A minibinder against a bacterial cupin

Our starting design is a 73-residue minibinder that lays its first strand alongside a strand of the target, a cupin from an Oscillospiraceae bacterium.

Target sequence: MEICEFGGEGYMPLTAYGGWRVAIINACERLQEENLRRMERHLGTDEVFILLEGEAALYTGAQKKRFPMELGKLYCVKCGEWHCISMKPGAKAAVVENDDVGKANTEYLYFASEG

Starting design: MTLEELAVAAEKILDDLGFKMLYMIYPEGTQTVTITFRKKGDPKLREFKFRLDEPDAFEKLLEALREAAKRLQ

Folding the sequences together gives this model.
């Protein structure tokens, strides 16, 4: 049995097998809602988010539709969907995606400024 | 200059010339930037593409964007 935890800031892959991986993502300064400046999409994987504690929201599509996260729900961002996550201090989520996510299959979208 | 700073600079150039930038997309695998924008008050979307494959590519992108936008005014 493998028991994994991560208490630092940001994204940390922890365990993987057979093509998938599971990571923890924790709140950090760049993930606070007022600091979100980009989305990303992965062209080779869905990405599942599971809120573990605290407050977070997912944003999808270039129009930034906002989905406040609830404990006990799975949020599956489909392959090719633009997304980002905001996390208030103390928030923690699990992330499941293919282990081969990387430069060749990741794109970034940078927002126009609102202010 | 970072990619975030590049996006801010591109937005300012377009705004000064009467356009609204919607977003800038960067696929890491191709190193090609695509900026989507429109004339203020016009729903027609336009794209500007530029390859980031040499030193000073950001400055060259901003110069090329300015020239492209001037031709579309």
């Amino acid at each position: 049995m493998e028991i994994c935890e991560f208490g630092g800031e940001g994204y940390m892959p922890l365990t993987a097998y057979g093509g998938w991986r599971v990571a923890i993502i924790n709140a950090c300064e760049r993930l606070q809602e007022e600091n979100l400046r980009r989305m990303e999409r992965h062209l080779g994987t869905d990405e599942v988010f599971i809120l573990l504690e605290g407050e977070a929201a997912l944003y999808t599509g270039a129009q930034k539709k906002r989905f406040p996260m609830e404990l006990g729900k799975l949020y599956c961002v489909k392959c090719g969907e633009w997304h980002c996550i905001s996390m208030k201090p103390g928030a923690k989520a699990a992330v499941v995606e293919n282990d081969d996510v990387g430069k060749a299959n990741t794109e970034y979208l940078y927002f126009a400024s609102e202010g | 200059m970072t990619l975030e700073e590049l996006a801010v600079a591109a937005e300012k150039i377009l705004d000064d010339l009467g356009f609204k930038m919607l977003y800038m997309i960067y696929p890491e695998g191709t190193q090609t930037v695509t900026i989507t924008f429109r004339k203020k008050g016009d729903p027609k979307l336009r794209e500007f593409k530029f390859r980031l494959d040499e030193p000073d590519a950001f400055e060259k992108l901003l110069e090329a964007l300015r020239e492209a936008a001037k031709r579309l005014q």

Every structure and outcome here is computed, and nothing is measured. Binder L22, M24, Y26 and E28 form backbone hydrogen bonds with target A112, Y110, Y108 and T106, respectively. Between them, binder Y23 rests on target A62 and L109, and binder I25 on target W82 and L109. The binder's first helix lies against target R37, Y110, A112 and S113. Each mutant is built from, and compared with, the best design so far, which we call the reference.

1. Is the L22→E/Y23→H/G29→A mutant a stronger binder than the reference? No, it is predicted to be equivalent. Binder E22 loses the backbone bond to target A112, and H23 keeps target L109 but lets go of A62. The new alanine meets target A104, perhaps offsetting those losses. We keep the starting design.

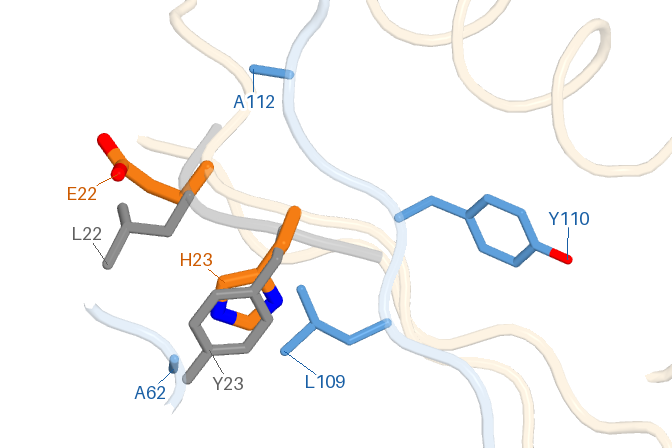
Y23→H and L22→E near target A62, L109 and A112, with old side chains gray, new ones orange and target residues blue. Each close-up shows one of several predicted models, with close polar atoms joined by dashes; the description keeps to bonds found in a majority of the models.

2. Is there any binding benefit from I25→A/Y26→S? None, the pair is a predicted liability, and the binder has no dependable placement. Alanine probably cannot cover target W82 and L109 as isoleucine does, though losing the neighboring tyrosine may also matter.

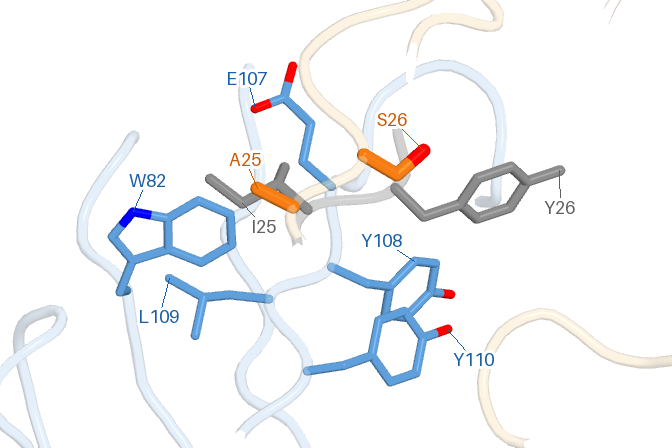
I25→A and Y26→S beside target W82, Y108 and L109.

3. Can you tell me whether P27→A/T32→I improves affinity? Yes, predicted affinity improves greatly. Binder A27 touches target E107 as proline did, while position 32 makes no lasting target contact before or after. The contacts do not explain the gain, though removing proline from one strand and adding isoleucine to the next may steady the sheet. This becomes the reference.

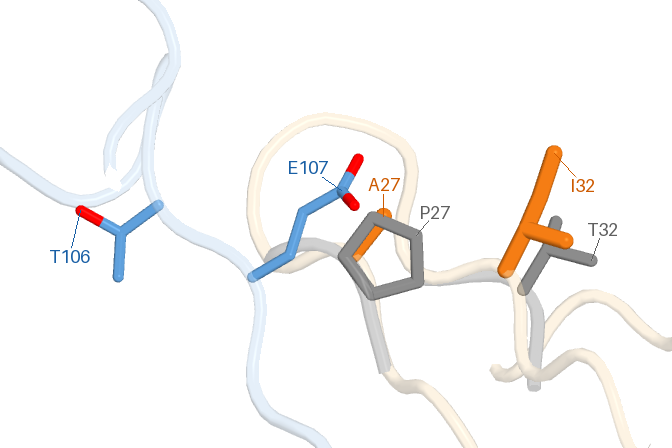
P27→A and T32→I, shown with target T106 and E107.

4. Does A7→W/K20→S damage binding? It does, and predicted binding suffers badly. Where alanine only grazes target Y110, tryptophan spreads over Y110, F111 and A112. Yet binder positions 11 and 20 both lose their hydrogen bonds to target S113, so the bulky ring may be displacing the helix.

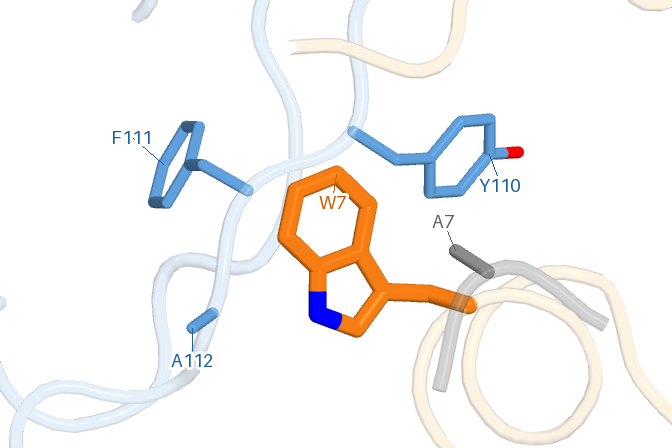
A7→W beside target Y110, F111 and A112.

5. How does I25→V/E28→P stack up against the reference? It comes out ahead in predicted binding. Valine still covers target W82 and L109. Proline keeps the contacts with target K103 and Y108, although the backbone bond to T106 goes, as does binder G29's bond to target K103. A stiffer loop may repay those losses, or valine may suit the strand. We carry both forward.

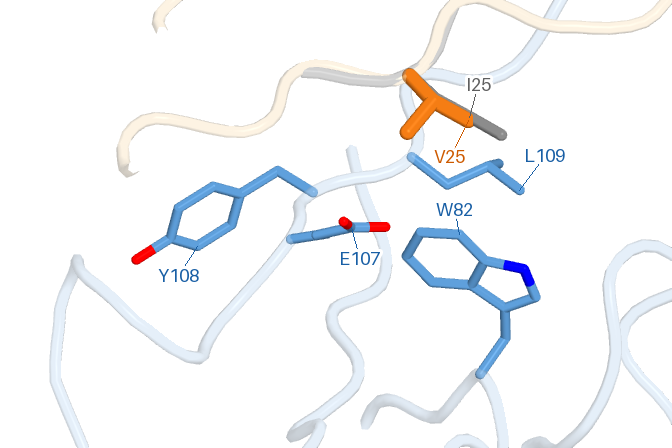
I25→V beside target W82 and L109.

6. Is L3→K/E67→A a stronger binder than the reference? No, the two are modelled as equivalent. Lysine leans on target Y110 as leucine does, presumably through its hydrocarbon stem, and binder position 67, in the second helix, has no persistent target contact. The reference stands.

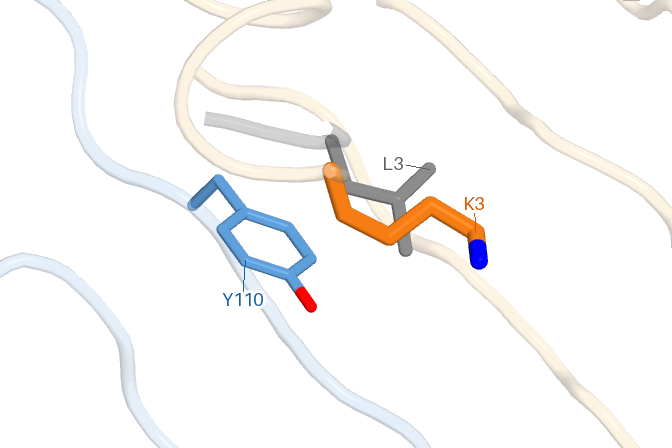
L3→K beside target Y110.

7. Does binding gain anything from E11→P/M24→A/Y26→W? Yes, there is a predicted benefit. Binder positions 24 and 26 keep their backbone bonds, although alanine gives up methionine's packing against target Y110. Proline stays on target A112 without glutamate's bonds to S113, and binder A7 now bonds to that serine, backbone to backbone. The helix may fit the target's tail better, but we cannot single out one substitution. All three enter the reference.

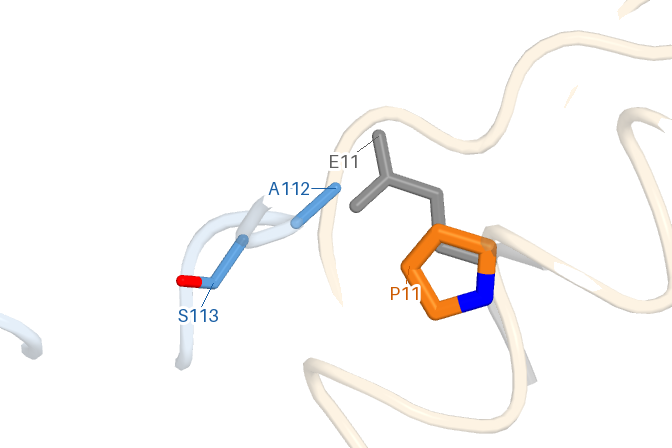
E11→P beside target A112 and S113.

8. Would you say A24→V/A27→V improves affinity? No, computed affinity drops. The backbone bond to target Y110 and the contact with target E107 both survive, and binder W26 even gains contact with target Y108. The contacts leave this loss unexplained, and we keep both alanines.

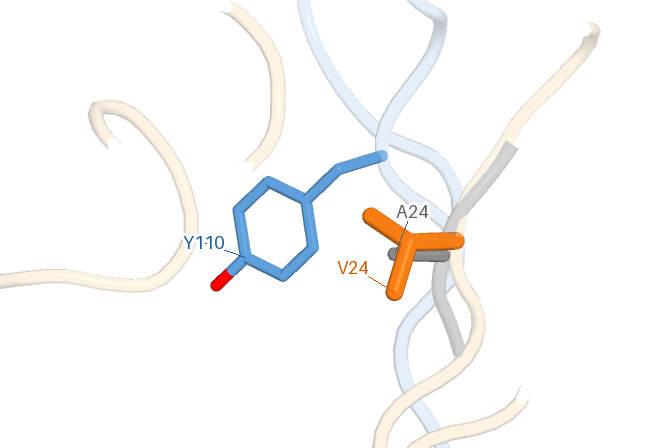
A24→V beside target Y110.

9. Does A7→F/Y23→F/W26→R harm binding? It does, severely, in the prediction, and no reliable bound arrangement emerges. In the reference, these positions meet target S113, A62, L109 and Y108. Crowding at binder position 7 would fit mutant 4, but the other two substitutions could contribute.

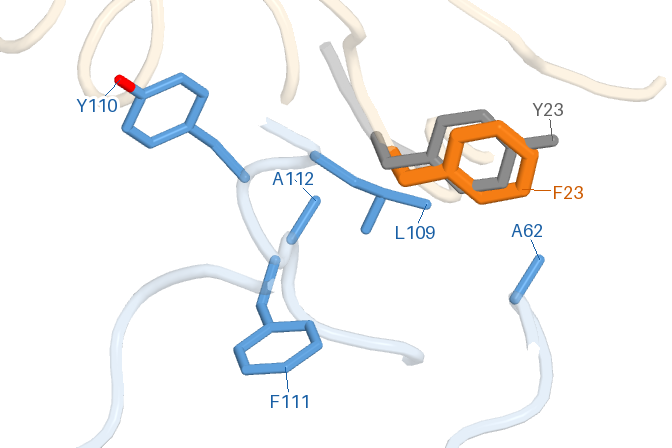
Y23→F beside target A62, L109 and F111.

10. Where does P11→A/L22→Y/P28→V stand against the reference? Far behind it in predicted binding. Valine restores the backbone bond to target T106, but binder positions 22 and 7 lose theirs to target A112 and S113. Loosening that end of the interface may cost more than the restored bond returns.

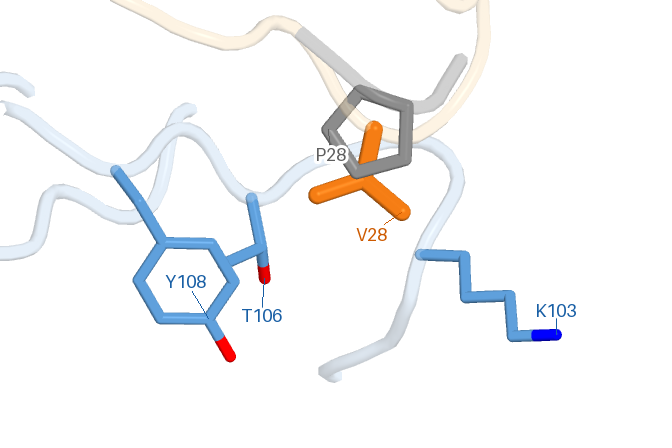
P28→V beside target K103, T106 and Y108.

11. Does L3→V/Y23→N bind more strongly than the reference? No, it is predicted to bind about equally. Valine still reaches target Y110, and asparagine holds target L109 while losing A62. As with histidine in mutant 1, the A62 contact looks dispensable. The reference is unchanged.

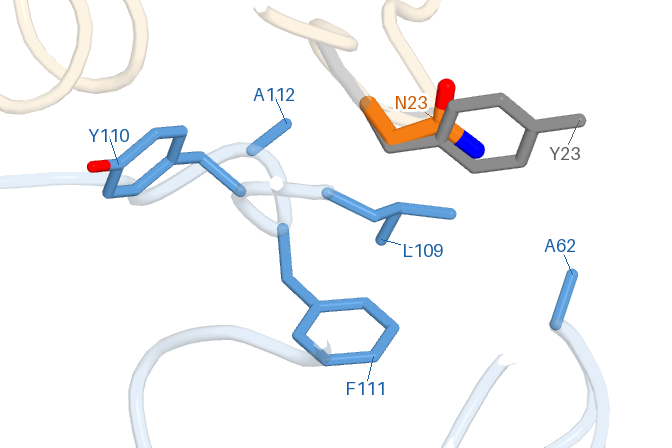
Y23→N beside target A62, L109 and F111.

12. Any binding benefit from L3→F/K12→Q/L22→M? None, it is a large predicted liability. Phenylalanine stays on target Y110, methionine keeps the backbone bond to target A112, and binder position 12 still has no stable partner on the target. Binder A7, however, trades its bond to target S113 for contact with Y110, suggesting a shifted helix.

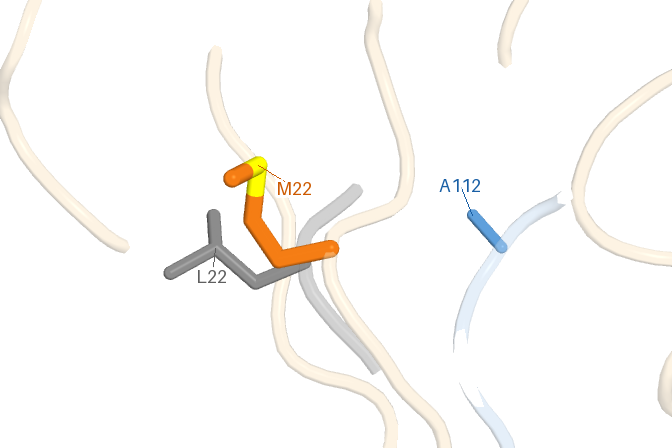
L22→M beside target A112.

13. Can you say whether A7→Y/P11→S raises affinity? No, predicted affinity falls sharply. Tyrosine settles on target Y110 and loses the bond to S113, while binder L3 and E4 come off that same Y110. Serine gives up proline's contact with target A112. Once more, a large ring at binder position 7 seems to unseat the helix.

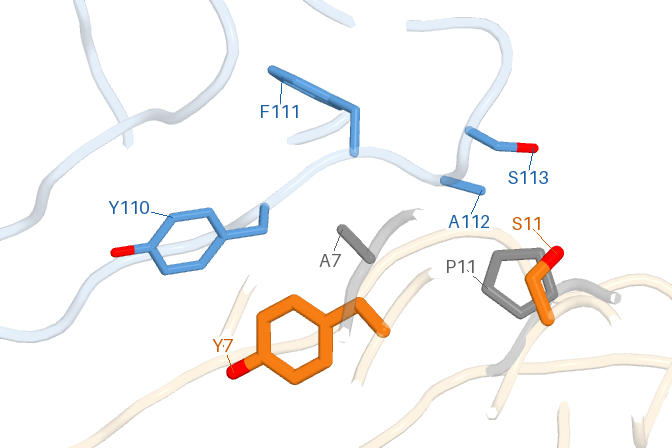
A7→Y and P11→S beside target Y110, A112 and S113.

14. Is binding damaged by E4→S/Y23→A? It is, heavily, by prediction, and the binder's position becomes uncertain. In the reference, binder E4 lies against target Y110, and Y23 against target A62 and L109. Shortening both may take too much support from helix and strand at once.

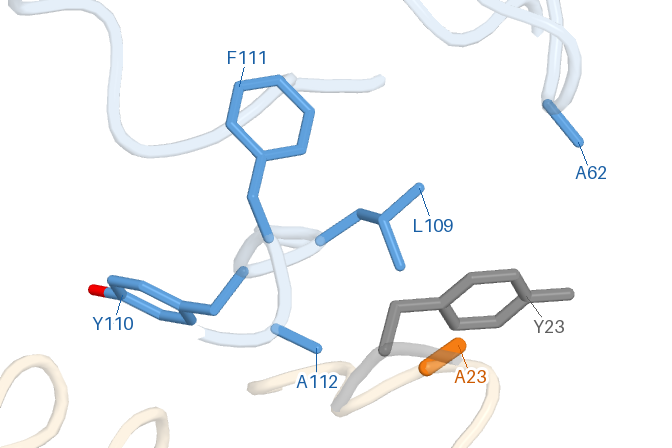
Y23→A beside target A62, L109 and F111.

15. How does E4→D/A24→G compare with the reference? It is far behind in modelled binding. The shorter aspartate hardly reaches target Y110. Glycine keeps the backbone bond to that residue, but its flexibility may weaken the strand. Either substitution could be responsible.

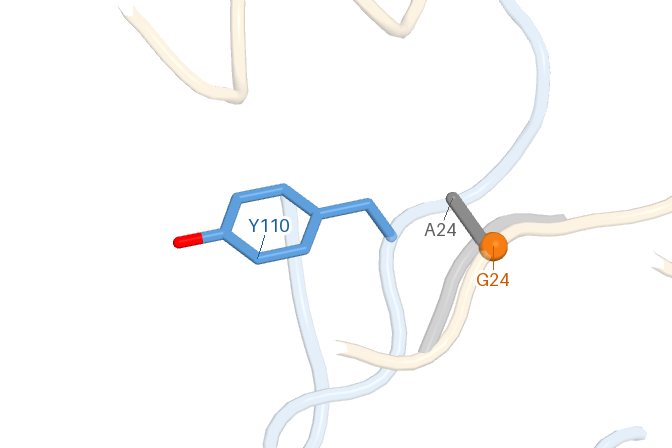
A24→G beside target Y110.

16. Is L22→W/G29→Y a stronger binder than the reference? Yes, it is predicted to be stronger. Tryptophan keeps the backbone bond to target A112 and reaches A62 and Q63. Where glycine only brushes the surface, tyrosine nestles against target L43, A104 and E107 and hydrogen-bonds to E107. The two rings plausibly help by widening the interface at opposite ends of the strand. Both are carried forward.

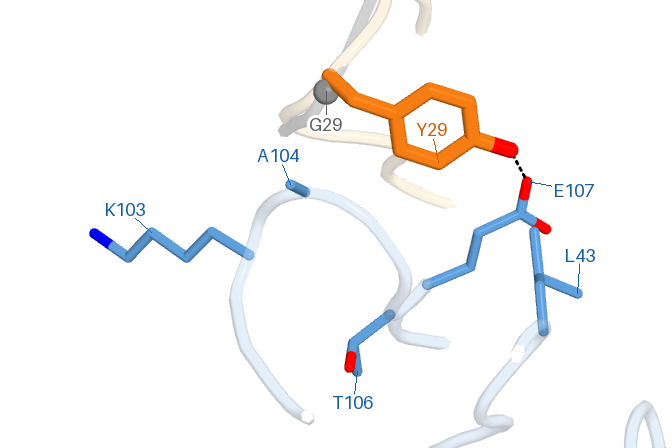
G29→Y beside target L43, A104 and E107.

17. Does L3→R/P28→L bring any binding benefit? None, the predicted cost is large. Arginine adds contact with target R37, placing like charges close together. Leucine regains the backbone bond to target T106, but binder W22 leaves target A62 and Q63, and binder E4 leaves target Y110. Repulsion or a looser loop could explain the loss.

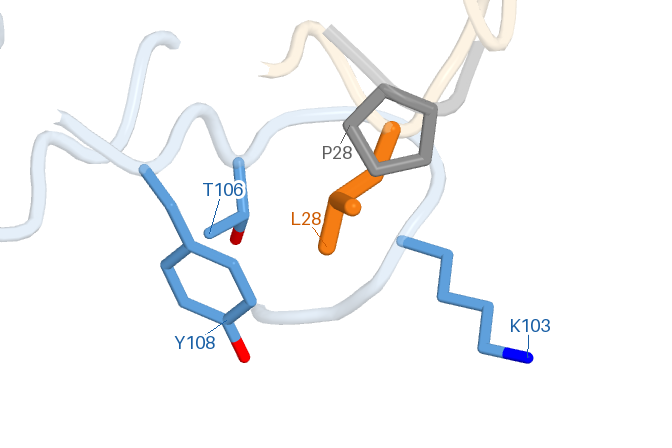
P28→L beside target K103, T106 and Y108.

18. Could you tell me whether A24→H/V25→Y improves affinity? No, computed affinity drops steeply, and no trustworthy placement is found. In the reference, binder A24 pairs with target Y110 and V25 fits against target W82 and L109. Two rings here probably crowd the paired strands apart.

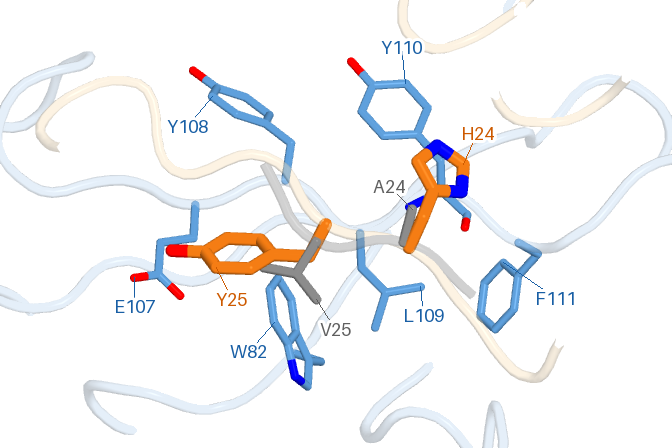
V25→Y and A24→H, laid onto the reference's pose, beside target W82, L109 and Y110.

The best design overall is mutant 16, with a confidently modelled interface and far better predicted binding than the start. It carries E11→P/L22→W/M24→A/I25→V/Y26→W/P27→A/E28→P/G29→Y/T32→I.

Final design: MTLEELAVAAPKILDDLGFKMWYAVWAPYTQIVTITFRKKGDPKLREFKFRLDEPDAFEKLLEALREAAKRLQ

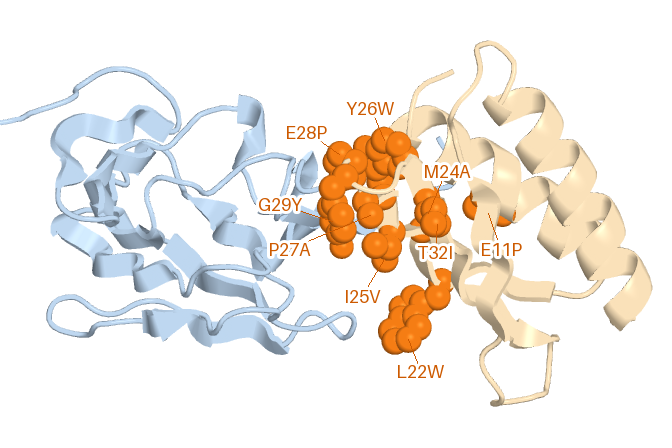
The final complex, with the target pale blue, the binder pale orange and the side chains that differ from the start as orange spheres.

So what does this target want? The predictions favor a binder strand whose positions 22, 24 and 26 pair with the backbone of target A112, Y110 and Y108. They favor alanine at binder positions 24 and 27, tryptophan at 26, and a modest branched hydrophobe at 25 against target W82 and L109. At the ends, they favor binder W22 against target A62 and Q63, and P28 followed by a Y29 that reaches target L43, A104 and E107. In the binder's helix, they favor E4 on target Y110, with a small A7 and P11 beside the target's tail. Binder position 3 tolerates lysine or valine, and 23 tolerates histidine or asparagine.

Since the substitutions come in groups, each preference is an inference. With that caution, the predictions disfavor aromatic rings at binder position 7, shorter side chains at 4, alanine or tyrosine at 25, glycine, valine or histidine at 24, and giving up P28 merely to regain a hydrogen bond.